The target is an HNH endonuclease from Aeromicrobium, or possibly one domain of it.

Target sequence: MSTTSRFSEETRAVILARAGYCCELCGRSSRIWSGWSVHHRRPARMGGDRRPETRGAANGVLLCGSGVDGCHGWIESHPAEARGKGLILRRDEIPAEVVVELKRGAVLLDDRGGFELAA

Starting nanobody, numbered sequentially along the chain: EVQLAESGGGLVEPGGSLRLSCAASGRIFGDIIMGWGRQAPGKQRELVATITSGGSTYYVDSVKGRFTISRDNAKNTVYLQMNSLKPEDTAVYYCNAYYLVSNGRPKLSWGQGTQVTVSS

The predicted pose of the binder on its target:
Amino acid sequence: MSTTSRFSEETRAVILARAGYCCELCGRSSRIWSGWSVHHRRPARMGGDRRPETRGAANGVLLCGSGVDGCHGWIESHPAEARGKGLILRRDEIPAEVVVELKRGAVLLDDRGGFELAA
Amino acid sequence: EVQLAESGGGLVEPGGSLRLSCAASGRIFGDIIMGWGRQAPGKQRELVATITSGGSTYYVDSVKGRFTISRDNAKNTVYLQMNSLKPEDTAVYYCNAYYLVSNGRPKLSWGQGTQVTVSS
């Protein structure tokens, strides 16, 4: 991941606080899993992605595991299902405008660490 | 790996105060986000407060106005001042740290926990 696509410390803190230190997909505490990741819903492509929403909190989801285990690993091995849940976005989608299905429900995330339940 | 050592828990009456401390040691690459979580019996661990290396703070709504997180970067120590304690604050409180390891991957480490009991 290029530095232009990485979440800042401030944004990671916002995502951690929104998540309550629990996996946002399965709800389990971070101590149960071997690793942690903030997943980019709209991934940066090779060479990075300079659009500001790529680094915004609405694009990040705190997940247990890594690319090979936990909920993060599940997303990597089940891309069609993850896309249906709003966990993988197309490059023309804006993360704050796409509903994501999390343990807390179907929500719209904002870039300030908030969320609204989707109707 | 970061090692975390909590202290300061105990028994206190409703309305009382406690101050928790947590010292971090070990090798850290870059900035470290520190915080506190808590776990009551039979419940899942939940956020209490988090603080960035630059001092920005975030709290769960149930503790806003009563709890204050602060840090001493020179000592790599985070504090949680808990005022106006209620019986529902009873839990094991765990310090945490979110940081990058040498390969650039993020890691969330937790301490051993310190018991806080609020009871009359």

All structures here are computed, and the effects on binding are read from those models rather than measured.

## Mutant 1: Y58M and N96L

Together, Y58M in CDR2 and N96L in CDR3 are predicted to weaken binding. In the starting nanobody, which is the parent sequence, Y58 hydrogen bonds to target E10 and lies against A13, V14 and A17 on the same helix. Binder N96 rests on Y21 in a target loop. Both replacements trade a polar group for a hydrophobic side chain, but the mutant cannot be placed reliably on the target, so their separate effects are unknown. Neither is kept.

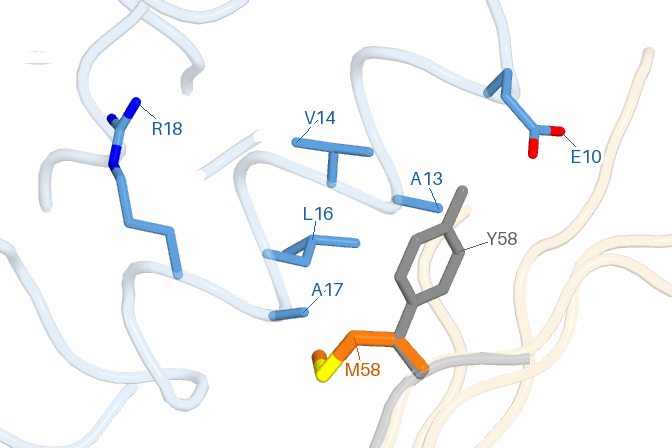
Y58M laid onto the parent's pose near target E10, A13, V14 and A17, with the old side chain in gray, the new one in orange and target residues in blue. Each close-up shows one of several predicted models, with close polar atoms joined by dashes; a bond that most other predictions lack is treated as absent in the text.

## Mutant 2: N96D and Y98H

The CDR3 pair N96D and Y98H is expected to hurt, and the parent sequence stays. Before the change, binder N96 contacts target Y21, and Y98 covers R12 and L16 on the target helix. Aspartate brings a charge next to an aromatic ring, while histidine offers L16 a smaller, more polar partner. Either could be costly, but the model settles on no clear binding mode.

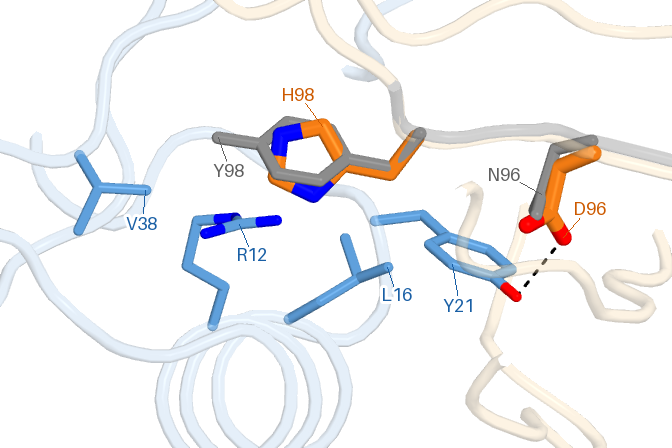
Y98H and N96D with target R12, L16, Y21 and V38.

## Mutant 3: Y98L

On its own, Y98L is predicted to impair binding and is dropped. Leucine keeps the position hydrophobic but lacks tyrosine's reach, flat ring and hydroxyl. Its contacts are uncertain because the complex is not modelled with confidence. The result suggests that hydrophobicity alone is not enough against target R12 and L16.

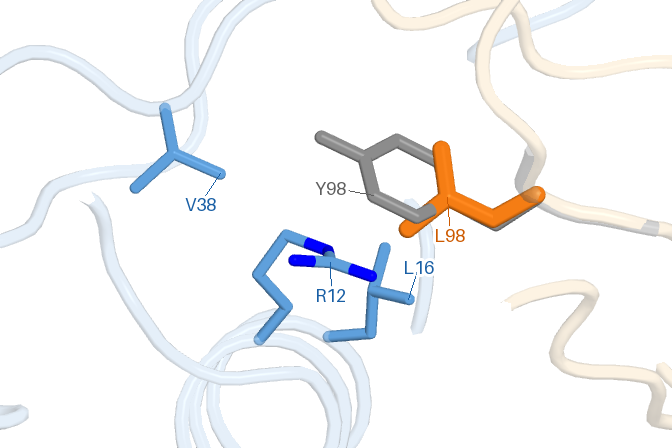
Y98L laid onto the parent's pose beside target R12, L16 and V38.

## Mutant 4: I32H and L108I

Combining I32H in CDR1 with L108I in CDR3 is expected to hurt. Binder I32 only grazes target E9, whereas L108 sits against target S30 and W36. Isoleucine branches closer to the backbone than leucine and may fit that spot differently, and histidine makes position 32 more polar. No dependable pose emerges to tell these effects apart, and the parent sequence is unchanged.

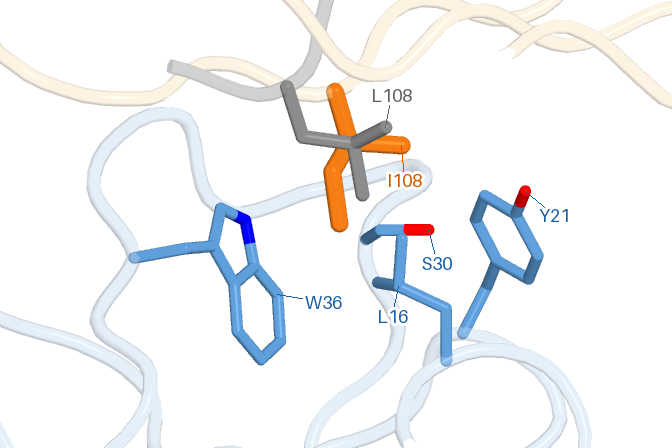
L108I among target L16, Y21, S30 and W36.

## Mutant 5: P106E and K107Q

The neighboring CDR3 mutations P106E and K107Q are predicted to improve binding. Binder P106 makes only glancing contact with W36 and S37 on a target strand. E106 forms a salt bridge with target R12 and a backbone-to-backbone hydrogen bond with target W36. Glutamate suits both roles, since it complements the arginine's charge and, unlike proline, has a backbone NH to offer.

Position 107 goes from no stable contact to a light touch on target S34 and W36. The contacts point toward E106, though the two mutations are not tested separately. Both enter the parent sequence.

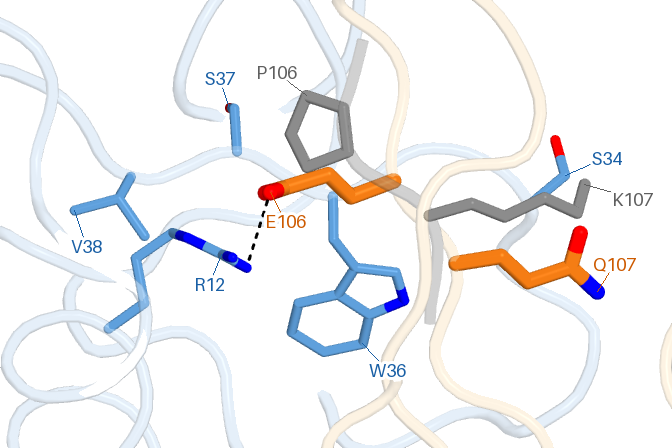
P106E and K107Q with target R12, S34, W36 and S37.

## Mutant 6: Y98L

In the new background, Y98L is predicted to weaken binding and is not retained. Binder Y98 contacts target L16, and the leucine contacts both L16 and R12. Nearby, binder E106 gains packing against R12, while L108 loses its contact with target Y21. Leucine can evidently reach the helix, so the cost may lie in the missing ring or in how the rest of CDR3 settles around it.

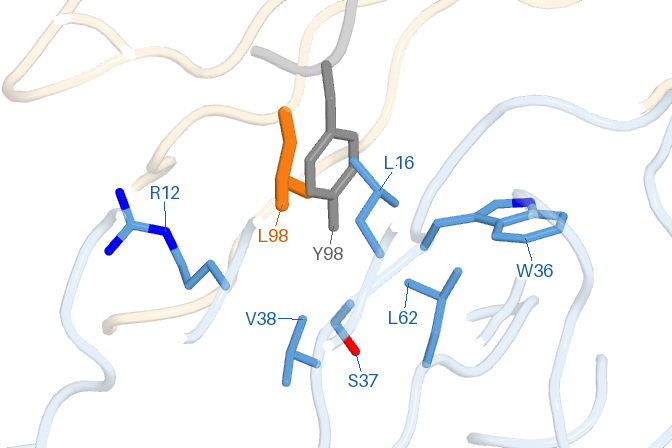
Y98L with target R12, L16, W36 and V38.

## Mutant 7: S56V and E106I

S56V in CDR2 together with E106I in CDR3 is expected to hurt badly. In the parent sequence, S56 hydrogen bonds to target E10, and E106 pairs with target R12 and bonds to the backbone of target W36. Valine cannot replace the serine's hydroxyl, and isoleucine cannot make a salt bridge. Leaving these charged target residues without their partners is a plausible cause, but no reliable complex is obtained and the loss cannot be assigned to either mutation. Both are discarded.

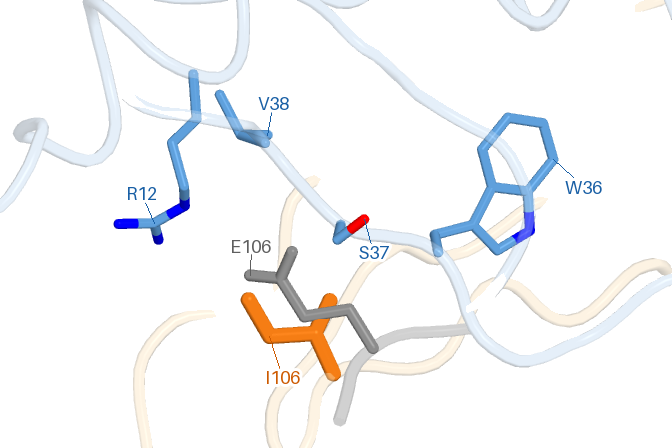
E106I beside target R12, W36, S37 and V38.

## Mutant 8: G35S

Binding is predicted to weaken with G35S, at the end of CDR1. Binder G35 lies just within reach of target Y21. Serine packs against that ring, and binder L108 picks up a contact with target L16, but the parent's hydrogen bonds from T50 and N96 to Y21 disappear. Even a small side chain here seems to crowd the tyrosine away from its polar partners. Glycine stays.

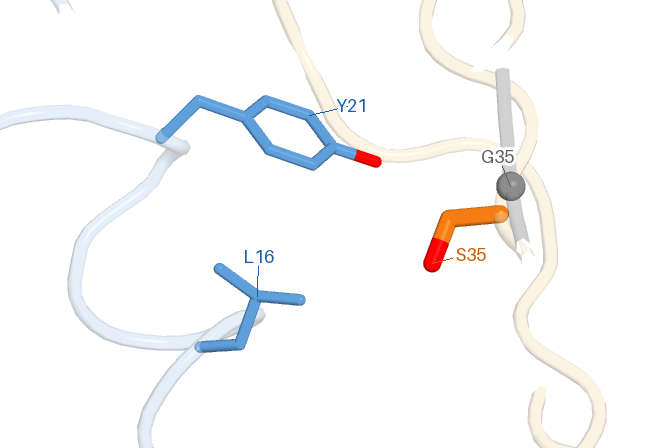
G35S next to target L16 and Y21.

## Mutant 9: I33N

The CDR1 mutation I33N is predicted to impair binding severely. Binder I33 lies across E9, R12 and A13 of the target helix, where it can cover the alanine and the aliphatic stems of the charged residues. Asparagine is similar in size but polar, and the mutant has no trustworthy pose. This patch probably needs nonpolar cover despite the charges around it, and the parent sequence keeps I33.

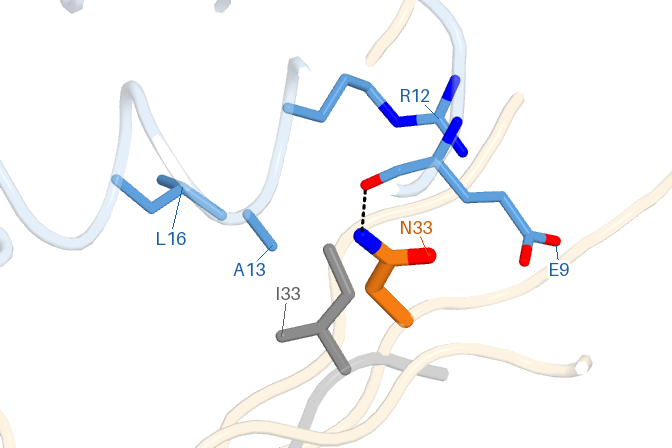
I33N facing target E9, R12, A13 and L16.

## Mutant 10: N96Y

N96Y, in CDR3, is expected to hurt. Binder N96 both packs against target Y21 and hydrogen bonds to it. Tyrosine preserves these interactions and also reaches target L16, but over in CDR2, T52 loses its hydrogen bond to target E10. The larger ring may shift the nanobody enough to trade a local gain for a distant loss. The mutation is not carried forward.

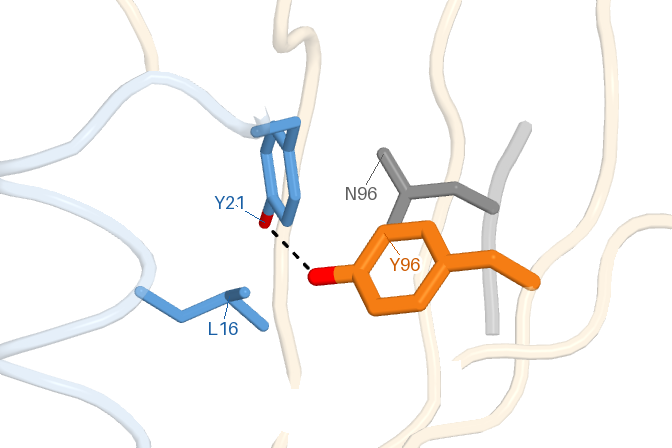
N96Y with target L16 and Y21.

## Mutant 11: L108D

L108D is predicted to weaken binding sharply and is rejected. In the parent sequence, this CDR3 leucine leans on target Y21. Aspartate removes that hydrophobic contact and introduces a carboxylate, which is costly to shield from water. That is a likely explanation, although the model cannot position the mutant with confidence.

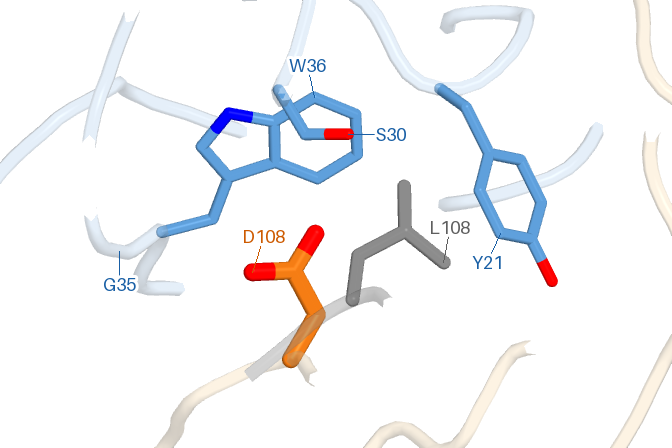
L108D near target Y21, S30, G35 and W36.

## Mutant 12: Y58Q

Y58Q, in CDR2, is predicted to strengthen binding. Binder Y58 hydrogen bonds to target E10 and covers A13 and V14, whereas glutamine packs against A17 farther along the helix. Elsewhere, binder L100 gains a contact with target R12 and T50 loses its hydrogen bond to target Y21.

These contacts do not readily explain the gain, though a slimmer side chain may let the nanobody sit more comfortably on the helix. The tyrosine's bond to E10 appears dispensable, and Q58 joins the parent sequence.

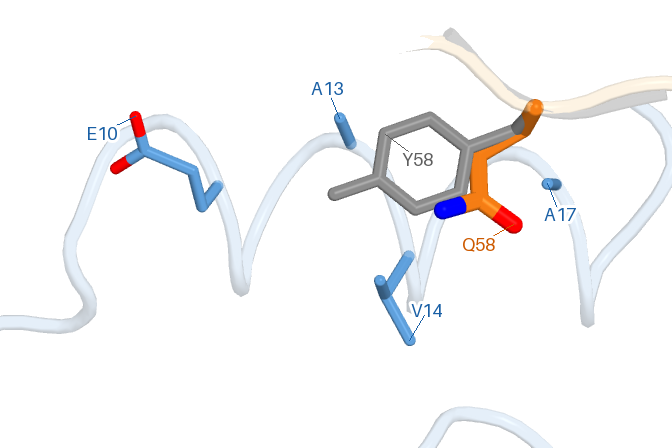
Y58Q along target E10, A13, V14 and A17.

## Mutant 13: Y98W and G104F

Introducing Y98W and G104F into CDR3 is expected to hurt a great deal. Binder Y98 contacts target L16, and tryptophan extends this to W36 and L62 on the target's strands. G104 has no lasting contact, while phenylalanine just brushes target M1. Binder W110 also gains packing against target R31.

The added contacts do not account for the result. The indole may be too bulky, or the loop may need glycine's flexibility, and this pair cannot distinguish the two. The parent sequence stands.

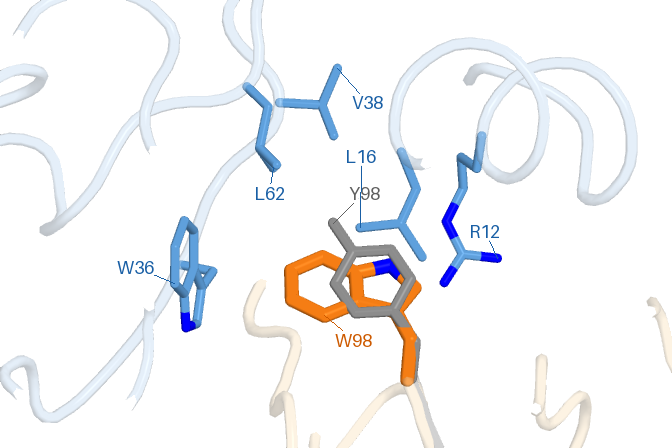
Y98W with target L16, W36 and L62.

## Mutant 14: Y99W

Binding is predicted to improve with Y99W in CDR3. Tyrosine and tryptophan both make only marginal contact with target R12, so the benefit is probably indirect. Binder E106 now packs against target S37 and V38, while L108 gives up its contact with target Y21. The larger ring may favor a loop shape that brings E106 closer to the strand. W99 is carried forward.

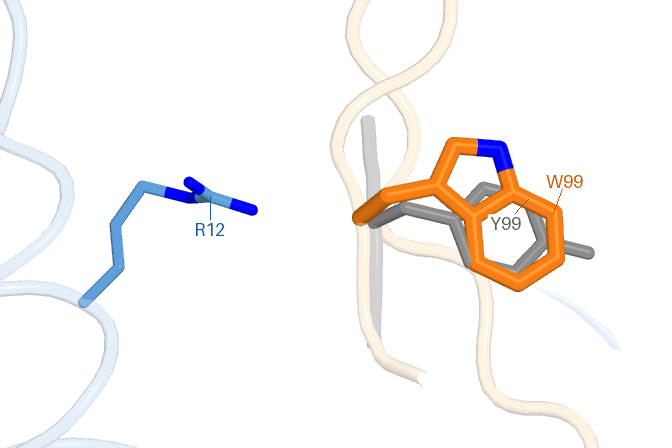
Y99W near target R12.

## Mutant 15: D31N and N103D

D31N in CDR1 combined with N103D in CDR3 is expected to help. Binder D31 presses against target E9, putting like charges close together. Asparagine has nearly the same shape without the charge and touches E9 only lightly. Position 103 has no persistent target contact before or after. Relief of the repulsion is the simplest reading, but a contribution from D103 cannot be excluded. The parent sequence takes both mutations.

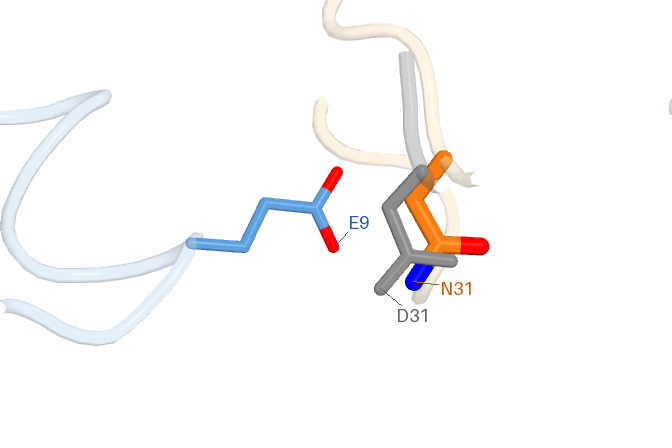
D31N beside target E9.

## Mutant 16: S102Y and R105L

The CDR3 mutations S102Y and R105L together are predicted to impair binding. Position 102 makes no regular contact as either residue, and position 105 rests on target G35 as either arginine or leucine. Binder D103 gains a salt bridge with target R6, while L100 loses its packing on target R12. The loop may rearrange at the expense of that packing, but the contacts give no clear cause. Neither mutation is kept.

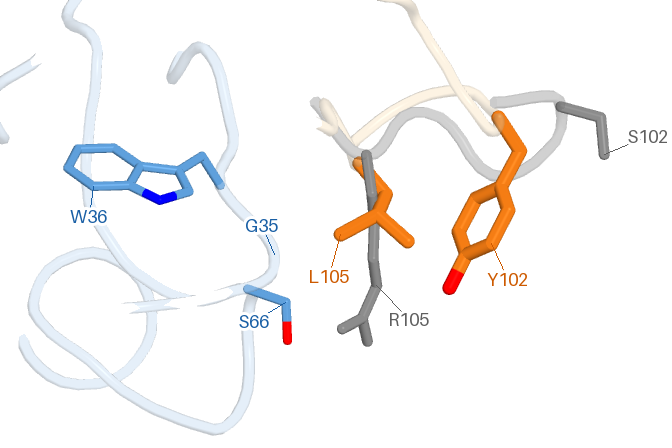
R105L and S102Y with target G35, W36 and S66.

## Mutant 17: N96T

N96T is predicted to weaken binding, so the parent sequence keeps asparagine. Threonine retains both the hydrogen bond and the packing with target Y21, and the binder's framework residue L47 gains a contact with target G20. Nothing in these contacts explains the loss. Since tyrosine also keeps the bond and is disfavored, asparagine's particular length and geometry may be what matters.

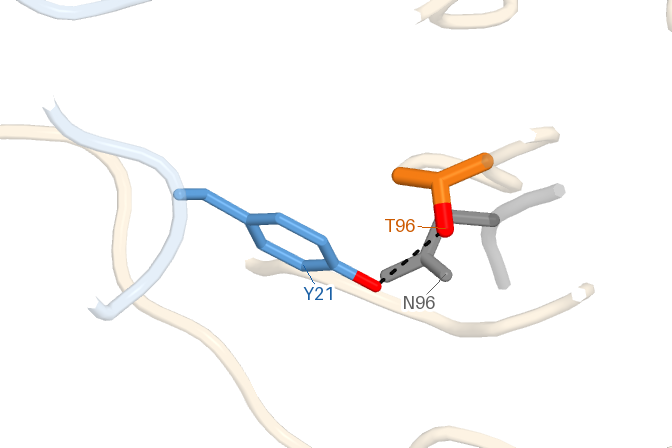
N96T against target Y21.

## The resulting design

The best design overall is mutant 15, which carries D31N, Y58Q, Y99W, N103D, P106E and K107Q. It is predicted to bind far better than the starting nanobody, and its interface is modelled with confidence.

Final sequence: EVQLAESGGGLVEPGGSLRLSCAASGRIFGNIIMGWGRQAPGKQRELVATITSGGSTQYVDSVKGRFTISRDNAKNTVYLQMNSLKPEDTAVYYCNAYWLVSDGREQLSWGQGTQVTVSS

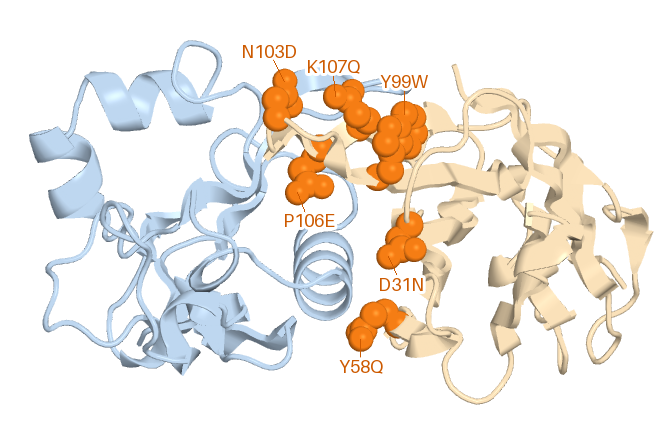
The whole final complex, with the target in pale blue, the binder in pale orange and the side chains that differ from the start as orange spheres.

## What the target wants

Along the target helix, the predictions favor nonpolar cover flanked by polar partners. Binder I33 packs on E9 and A13, Y98 on L16 and L100 on R12, while the small hydroxyl-bearing residues T52, S53 and S56 hydrogen bond to E9 and E10. Glutamine is preferred to tyrosine at binder position 58, over target V14 and A17. A neutral residue at binder position 31 appears to suit target E9, though that evidence comes from a paired mutation.

Target Y21 is best served in the models by asparagine at binder position 96 and glycine at 35, with framework L47 and W110 packing against its ring. At the target's strands, the favored CDR3 has an acidic residue at 106, which pairs with R12 and bonds through its backbone to W36. It also has leucine at 108, which now packs on target W33 and bonds to its backbone. Tryptophan at 99 may support this arrangement indirectly.

The predictions argue against asparagine at binder position 33, aspartate at 108, leucine at 98, added bulk at 35, and removing the polar side chains at 56 and 106 together. They also give no reason to pursue extra contacts for their own sake, since several mutants gain them and are still expected to bind more weakly.